# Fitting a nanobody to a bacterial thioredoxin family protein

The nanobody in this tutorial covers a surface made mostly of loops, with some helix and strand, on a bacterial thioredoxin family protein. Hydrophobic side chains lie there among charged ones and exposed backbone.

Target sequence: MKVTIQYFEGCPHWRIADARLRSVLRDLSRNDVHVSLELIESPDHAARVGFHGSPTVLVDGRDPFATGAEPGGMTCRVYATEEGRQGAPTEAQLRTLFTDDKVRNPPN

Starting nanobody: QVQLVESGGGLVRTGGSLRLSCAASGSTDGNYIFKWYRQAPGLQREWIATIFRNGLVIYASSVEGRFTGSRENEETVYLYLNNLEPEDTAVYYCEVFALSPLRFYWGQGTQVTVSS

The predicted pose of the binder on its target:
Amino acid sequence: MKVTIQYFEGCPHWRIADARLRSVLRDLSRNDVHVSLELIESPDHAARVGFHGSPTVLVDGRDPFATGAEPGGMTCRVYATEEGRQGAPTEAQLRTLFTDDKVRNPPN
Amino acid sequence: QVQLVESGGGLVRTGGSLRLSCAASGSTDGNYIFKWYRQAPGLQREWIATIFRNGLVIYASSVEGRFTGSRENEETVYLYLNNLEPEDTAVYYCEVFALSPLRFYWGQGTQVTVSS
């Protein structure tokens, strides 16, 4: 499983998404998940990859938080969350993307 | 693999209510995120709600307060449509985001028609 955080440097909320994601994966003991960062460098780059705005979290190349209403391009993305609108998904939202390692590998 | 069945659509008068359901079957993973969308004739598909595995529900602002999503179990979700208006007329679709393997599945949709 591969997770990519797409971002552009004008929106600092990707740092929050990265920190939350790594905390969630650590809590779930998901060492098998590879996290990478992808810098979106220009509007043309954003268009080529269909960038939904910064930050975007892709799980194996797909955006689980997509709604179809994203403005796209070199913009700061807004997430609807249980705590109101934020610049990144919450830890609770991110946890829903993964199975706890203890559940995947139950004790005998 | 995964099959989706939406149901509960129909004809209702303005101010009425409906309950839509979406049932997923065929997967052994149980890793489903359910999304509700709607599409009116000649318009782009509109996201309505996302129902996460833990029962958390997030809504589009256009329907917040009127529509309620809930999760019955790992394979079945509901969307309660309240205080319906003619502009809510659309085909309502369920989408499932399965995580293992990573795939999207769509249902065939259920028609909701709201008369004046």

All structures and binding effects here are predicted by computation, not measured in a laboratory. Each design mutates the parent sequence, the best one so far. Numbering is sequential rather than by an antibody scheme, and residues belong to the binder unless marked as the target's.

## The CDRs around target Pro64 and Phe65

The first design changes phenylalanine 52 to threonine in CDR2, removing a ring that rests against target Phe65, Gln93 and Thr96. The variant's predicted grip loosens. No reliable pose emerges, but threonine is probably too small to replace that packing.

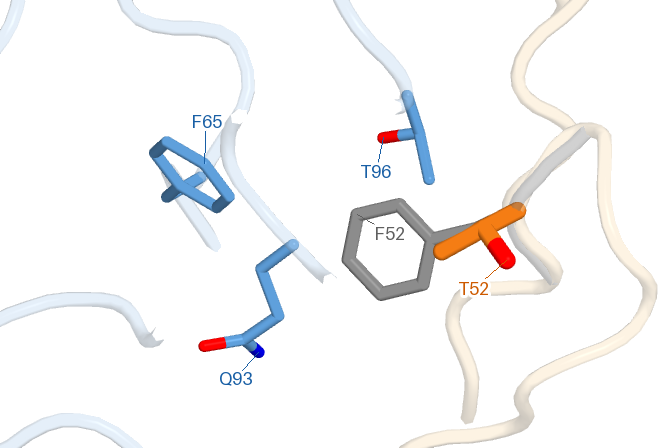
Phenylalanine 52 (gray) to threonine (orange), overlaid on the parent's pose, with target Phe65, Gln93 and Thr96 (blue). Each close-up shows one of several predicted models, with close polar atoms joined by dashes; the text goes by what most predictions agree on, which may be fewer bonds.

Lys35 in CDR1 hydrogen bonds to the backbone of target Pro64 and Ala66. With lysine 35 changed to arginine, the binder is predicted to bind less tightly. Its placement is uncertain; arginine keeps the charge, but its broad tip may fit that backbone poorly.

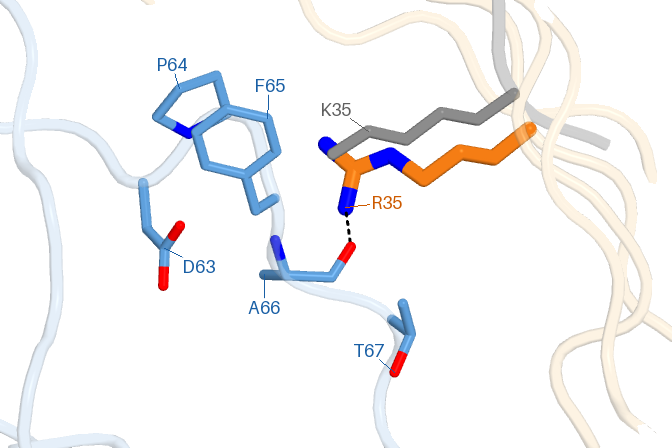
Lysine 35 to arginine, beside target Pro64, Phe65 and Ala66.

The next design pairs arginine 53 to leucine in CDR2 with phenylalanine 97 to leucine in CDR3. Arg53 grazes target Thr96, Phe98 and Thr99, while Phe97 lies against target Arg62 and Pro64. Were the binder to take on both, the expected result would be a loss of binding. The pose is unresolved, and neither mutation can be singled out.

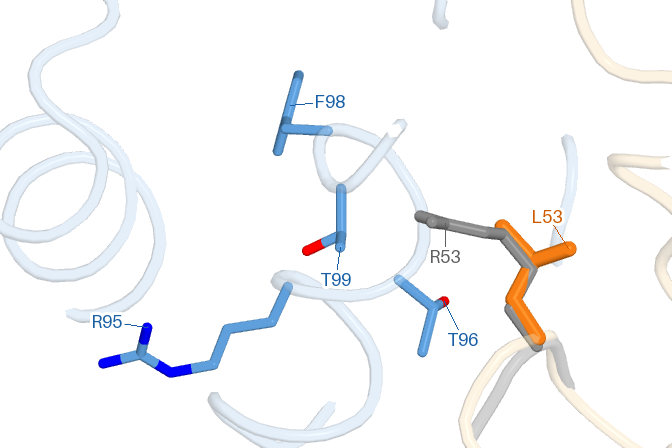
Arginine 53 to leucine, near target Thr96, Phe98 and Thr99.

## Facing target Arg62 and Gln93

Changing leucine 102 to methionine alters a CDR3 residue touching target Val59, Asp60 and Arg62. The modelled grip neither tightens nor loosens appreciably, so the parent sequence stays. Methionine retains target Val59 and Arg62, and Leu56 gains target Ala92, suggesting that similar hydrophobic chains serve about equally here.

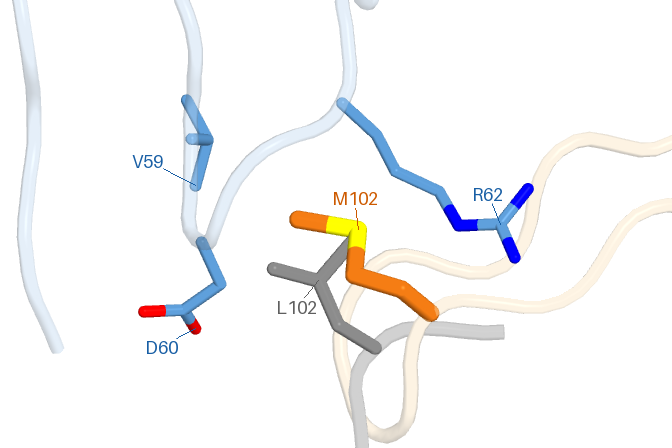
Leucine 102 to methionine, with target Val59, Asp60 and Arg62.

Phenylalanine 52 to arginine replaces the ring against target Phe65, Gln93 and Thr96. With it, the binder appears in the model to bind less tightly. No dependable pose results, though a charged chain plausibly suits target Phe65 less than a ring does.

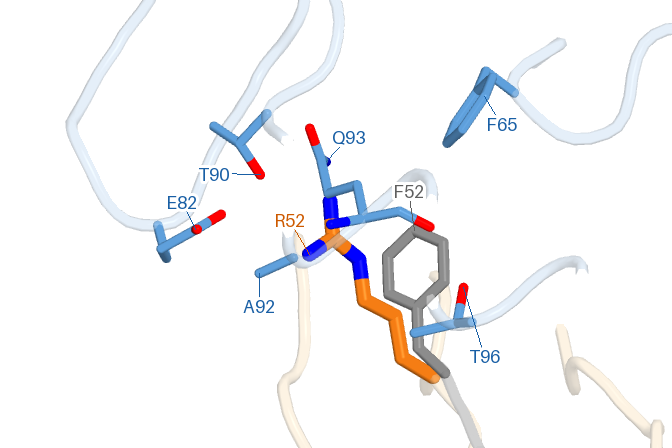
Phenylalanine 52 to arginine, overlaid on the parent's pose near target Phe65, Gln93 and Thr96.

In CDR3, Phe104 leans on target Arg62. Were the binder to change phenylalanine 104 to aspartate, the predicted result would be a large improvement in binding. Asp104 forms a salt bridge with that arginine, while Leu56 gains target Ala92 and Phe97 gains target Asp63. A small polar group probably suits this charged spot better than a ring. This design becomes the parent sequence.

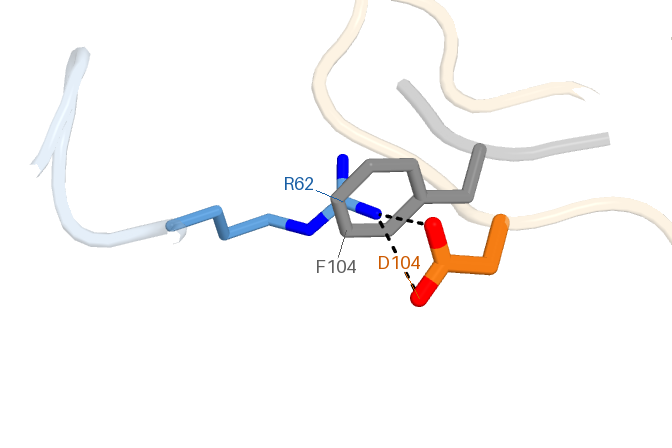
Phenylalanine 104 to aspartate, beside target Arg62.

Phenylalanine 97 to alanine removes the ring now covering target Arg62, Asp63 and Pro64. The computed grip loosens sharply. The binder cannot be placed reliably, but a methyl group presumably leaves that loop uncovered.

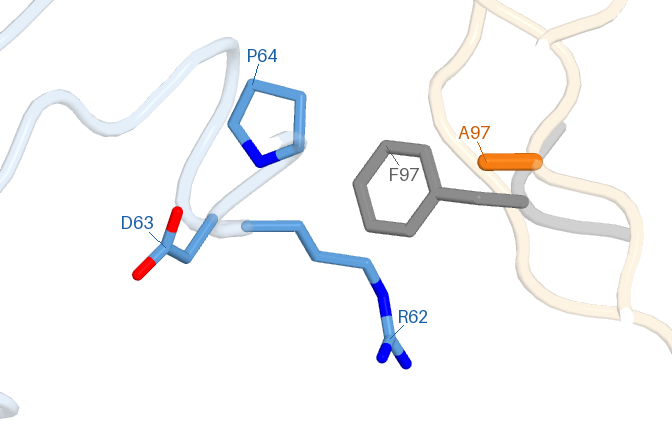
Phenylalanine 97 to alanine, with target Arg62, Asp63 and Pro64.

Phenylalanine 52 to arginine returns, now alongside Asp104, again replacing the ring at target Phe65, Gln93 and Thr96. With it, the binder is predicted to bind far less tightly. The pose is again uncertain, and lost aromatic packing remains the likely cause.

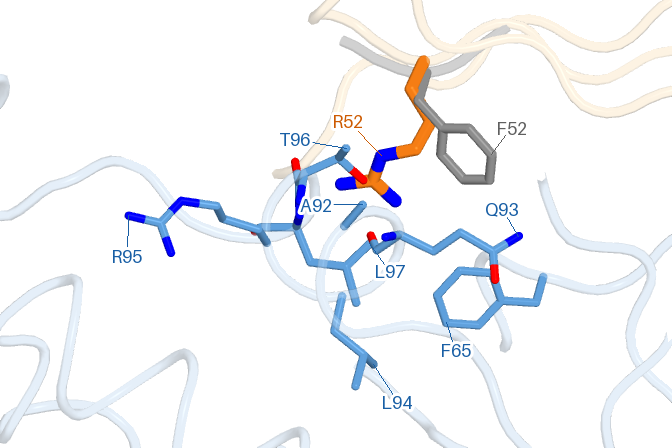
Phenylalanine 52 to arginine, superimposed on the parent's pose beside target Phe65, Gln93 and Thr96.

## The target loops around Ala66 and Thr81

One design combines lysine 35 to glutamine with isoleucine 58 to valine. Lys35 bonds to the backbone of target Pro64 and Ala66; Ile58, in CDR2, touches target Ala80 and Thr81. Adopting both would bring a large predicted loss of binding. No trustworthy pose emerges, and this design alone cannot separate their effects.

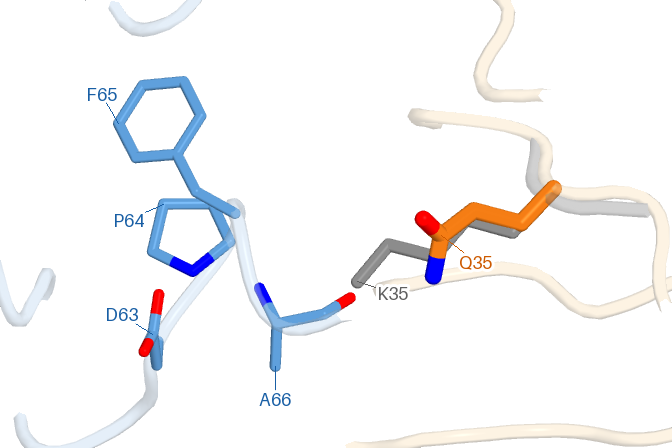
Lysine 35 to glutamine, overlaid on the parent's pose with target Pro64 and Ala66.

Leucine 56 to phenylalanine enlarges a CDR2 side chain lying against target Glu82, Ala92 and Gln93. The predicted grip loosens greatly. The ring meets target Thr81 and Glu82, while Lys35 loses its bond to target Pro64, Phe52 loses target Gln93 and Ile58 loses target Thr81. The added bulk seems to unseat other contacts.

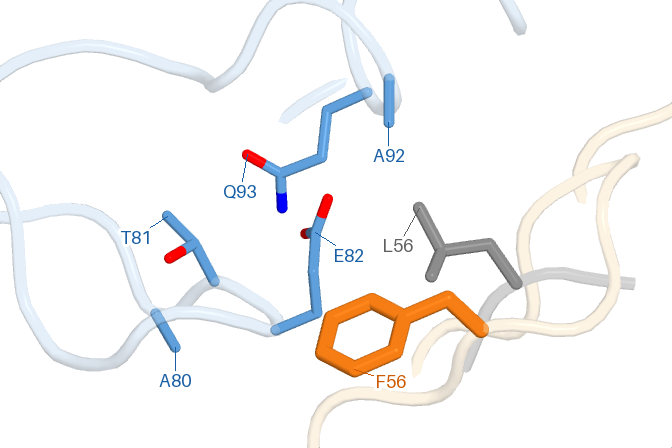
Leucine 56 to phenylalanine, among target Thr81, Glu82, Ala92 and Gln93.

Next come phenylalanine 97 to glutamine and aspartate 104 to tyrosine, replacing the ring over target Arg62, Asp63 and Pro64 and the salt bridge to target Arg62. With both, the binder is expected to bind far less tightly. Its position is unresolved; removing one ring or adding the other could be responsible.

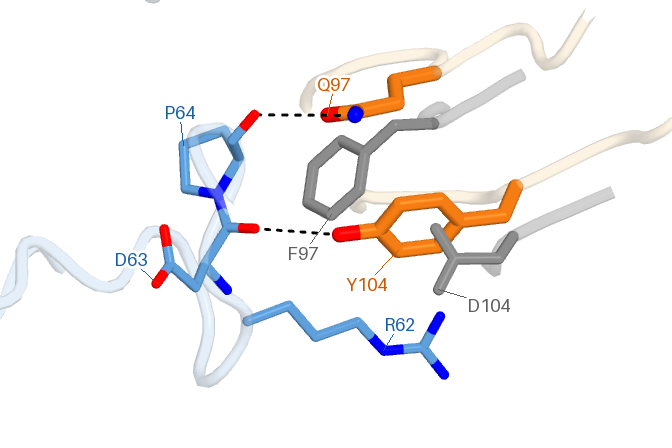
Phenylalanine 97 to glutamine and aspartate 104 to tyrosine, with target Arg62, Asp63 and Pro64.

Ile58 sits against target Ala80 and Thr81. Were the binder to change isoleucine 58 to tryptophan, the computed result would be a large loss of binding. The new contacts are uncertain, but tryptophan is probably too big for this space.

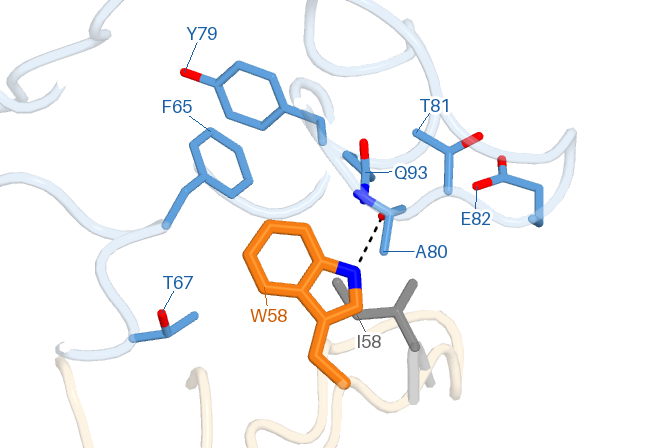
Isoleucine 58 to tryptophan, near target Ala80, Thr81 and Glu82.

## Toward target Asp60 and Asp101

Another design joins leucine 56 to alanine with leucine 102 to phenylalanine. Leu56 touches target Glu82, Ala92 and Gln93; Leu102 touches target Asp60 and Arg62, with a backbone hydrogen bond to the latter. The modelled grip loosens. Ala56 makes no lasting contact, Phe102 meets target Val59, Asp60 and Arg62 without that bond, and Arg53 gains target Thr96. Either the lost packing or the lost bond may matter.

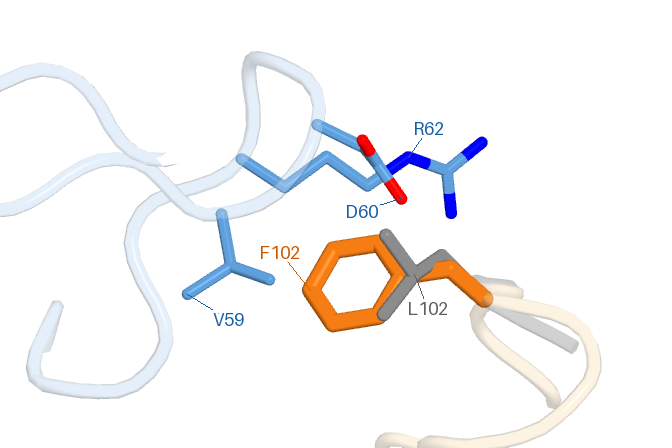
Leucine 102 to phenylalanine, with the parent overlaid on the new pose beside target Val59, Asp60 and Arg62.

Asparagine 31 to arginine, in CDR1, arrives with aspartate 104 to serine. Asn31 brushes target Thr99, and Asp104 pairs with target Arg62. With both mutations, the binder is predicted to bind more tightly, and this becomes the parent sequence. Arg31 only grazes target Leu97 and Thr99, Ser104 has no stable contact, and Leu102 stops packing against target Arg62. These contacts do not explain the gain, but the salt bridge appears dispensable here.

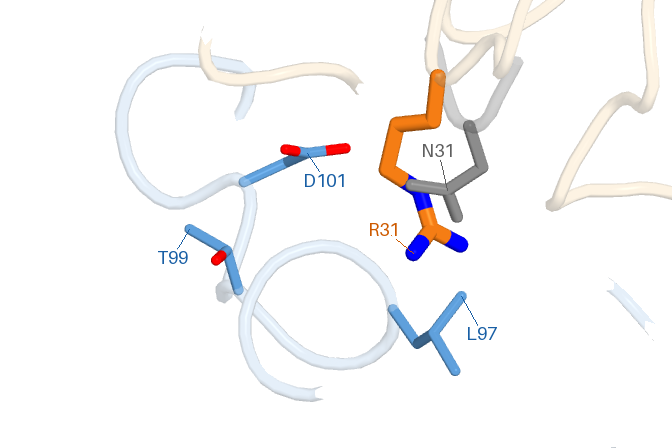
Asparagine 31 to arginine, near target Leu97, Thr99 and Asp101.

In this parent, Arg53 forms a salt bridge with target Asp101, while Leu102 touches target Val59 and Asp60 and keeps its backbone bond. Changing arginine 53 to methionine and leucine 102 to aspartate would bring a large predicted loss of binding. Met53 merely skims target Thr96, Thr99 and Asp101. Asp102 keeps the bond and touches target Arg62, but lies near the negative target Asp60. Repulsion and the missing bridge may outweigh new contacts from Ile58 to target Glu82 and Arg103 to target Arg62.

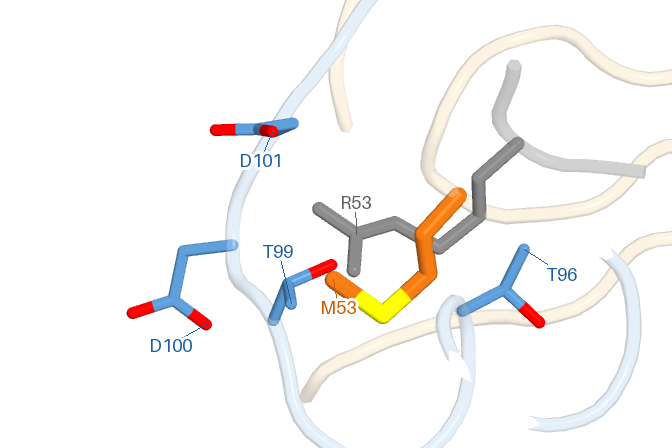
Arginine 53 to methionine, with target Thr96, Thr99 and Asp101.

Aspartate 29 to glutamate, at a CDR1 position without regular target contact, accompanies arginine 53 to tyrosine, at the bridge to target Asp101. The predicted grip loosens sharply. Neither new residue holds a contact, although Leu102 again packs against target Arg62. Losing the bridge is a plausible cause, but it is not isolated.

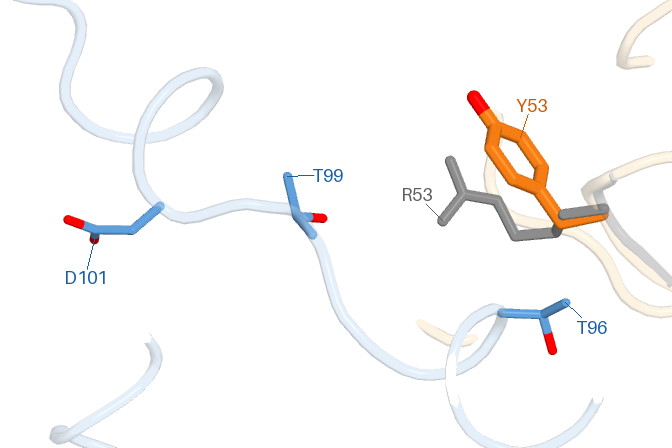
Arginine 53 to tyrosine, beside target Thr96, Thr99 and Asp101.

## CDR2 at target Ala80

Isoleucine 58 to valine, now alone, shortens the side chain against target Ala80 and Thr81. With it, the binder appears in the model to bind more tightly, and the mutation is kept. Valine touches the same residues, so the contacts leave the gain unexplained; it may simply fit more easily. This points to glutamine 35 as the problem in the earlier pairing, although the parent differed.

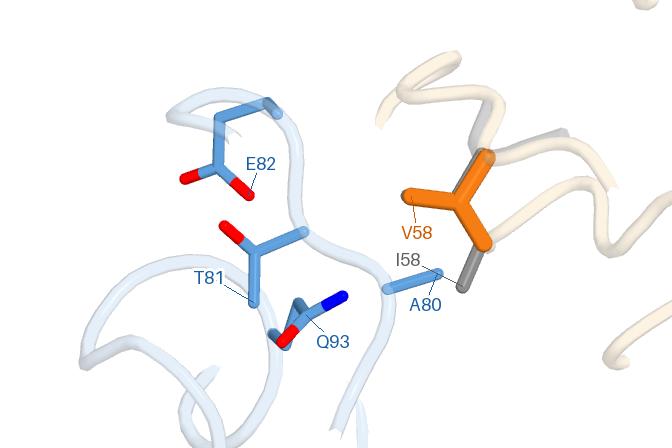
Isoleucine 58 to valine, with target Ala80 and Thr81.

## The whole interface

The best design carries asparagine 31 to arginine, isoleucine 58 to valine and phenylalanine 104 to serine. It is predicted to bind far better than the start, with a confidently modelled interface.

Final nanobody: QVQLVESGGGLVRTGGSLRLSCAASGSTDGRYIFKWYRQAPGLQREWIATIFRNGLVVYASSVEGRFTGSRENEETVYLYLNNLEPEDTAVYYCEVFALSPLRSYWGQGTQVTVSS

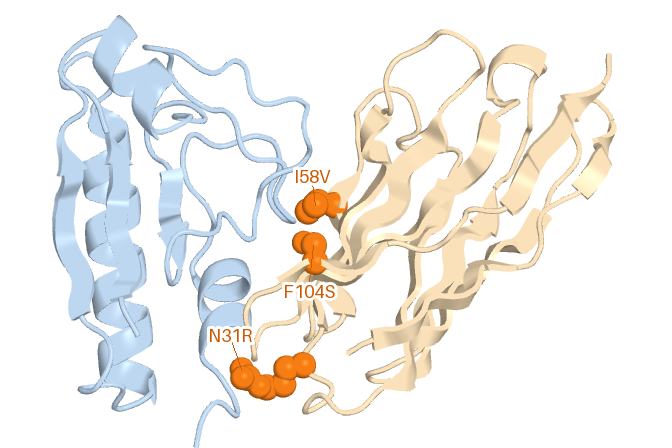
The final complex, with the target pale blue, the binder pale orange and the mutated side chains as orange spheres.

The predictions favor phenylalanines at 52 and 97, against target Phe65 and Pro64 respectively, and lysine at 35 for the nearby target backbone. They favor modest aliphatic side chains at 56, 58 and 102, and a small polar one at 104. Arg31, which finally touches target Asp101, and Arg53, which hydrogen bonds to target Thr96 and Thr99, also look useful, though only paired mutations support them. The predictions argue against removing either ring, replacing Lys35, adding bulk at 56 or 58 and, more tentatively, placing a negative charge at 102 beside target Asp60.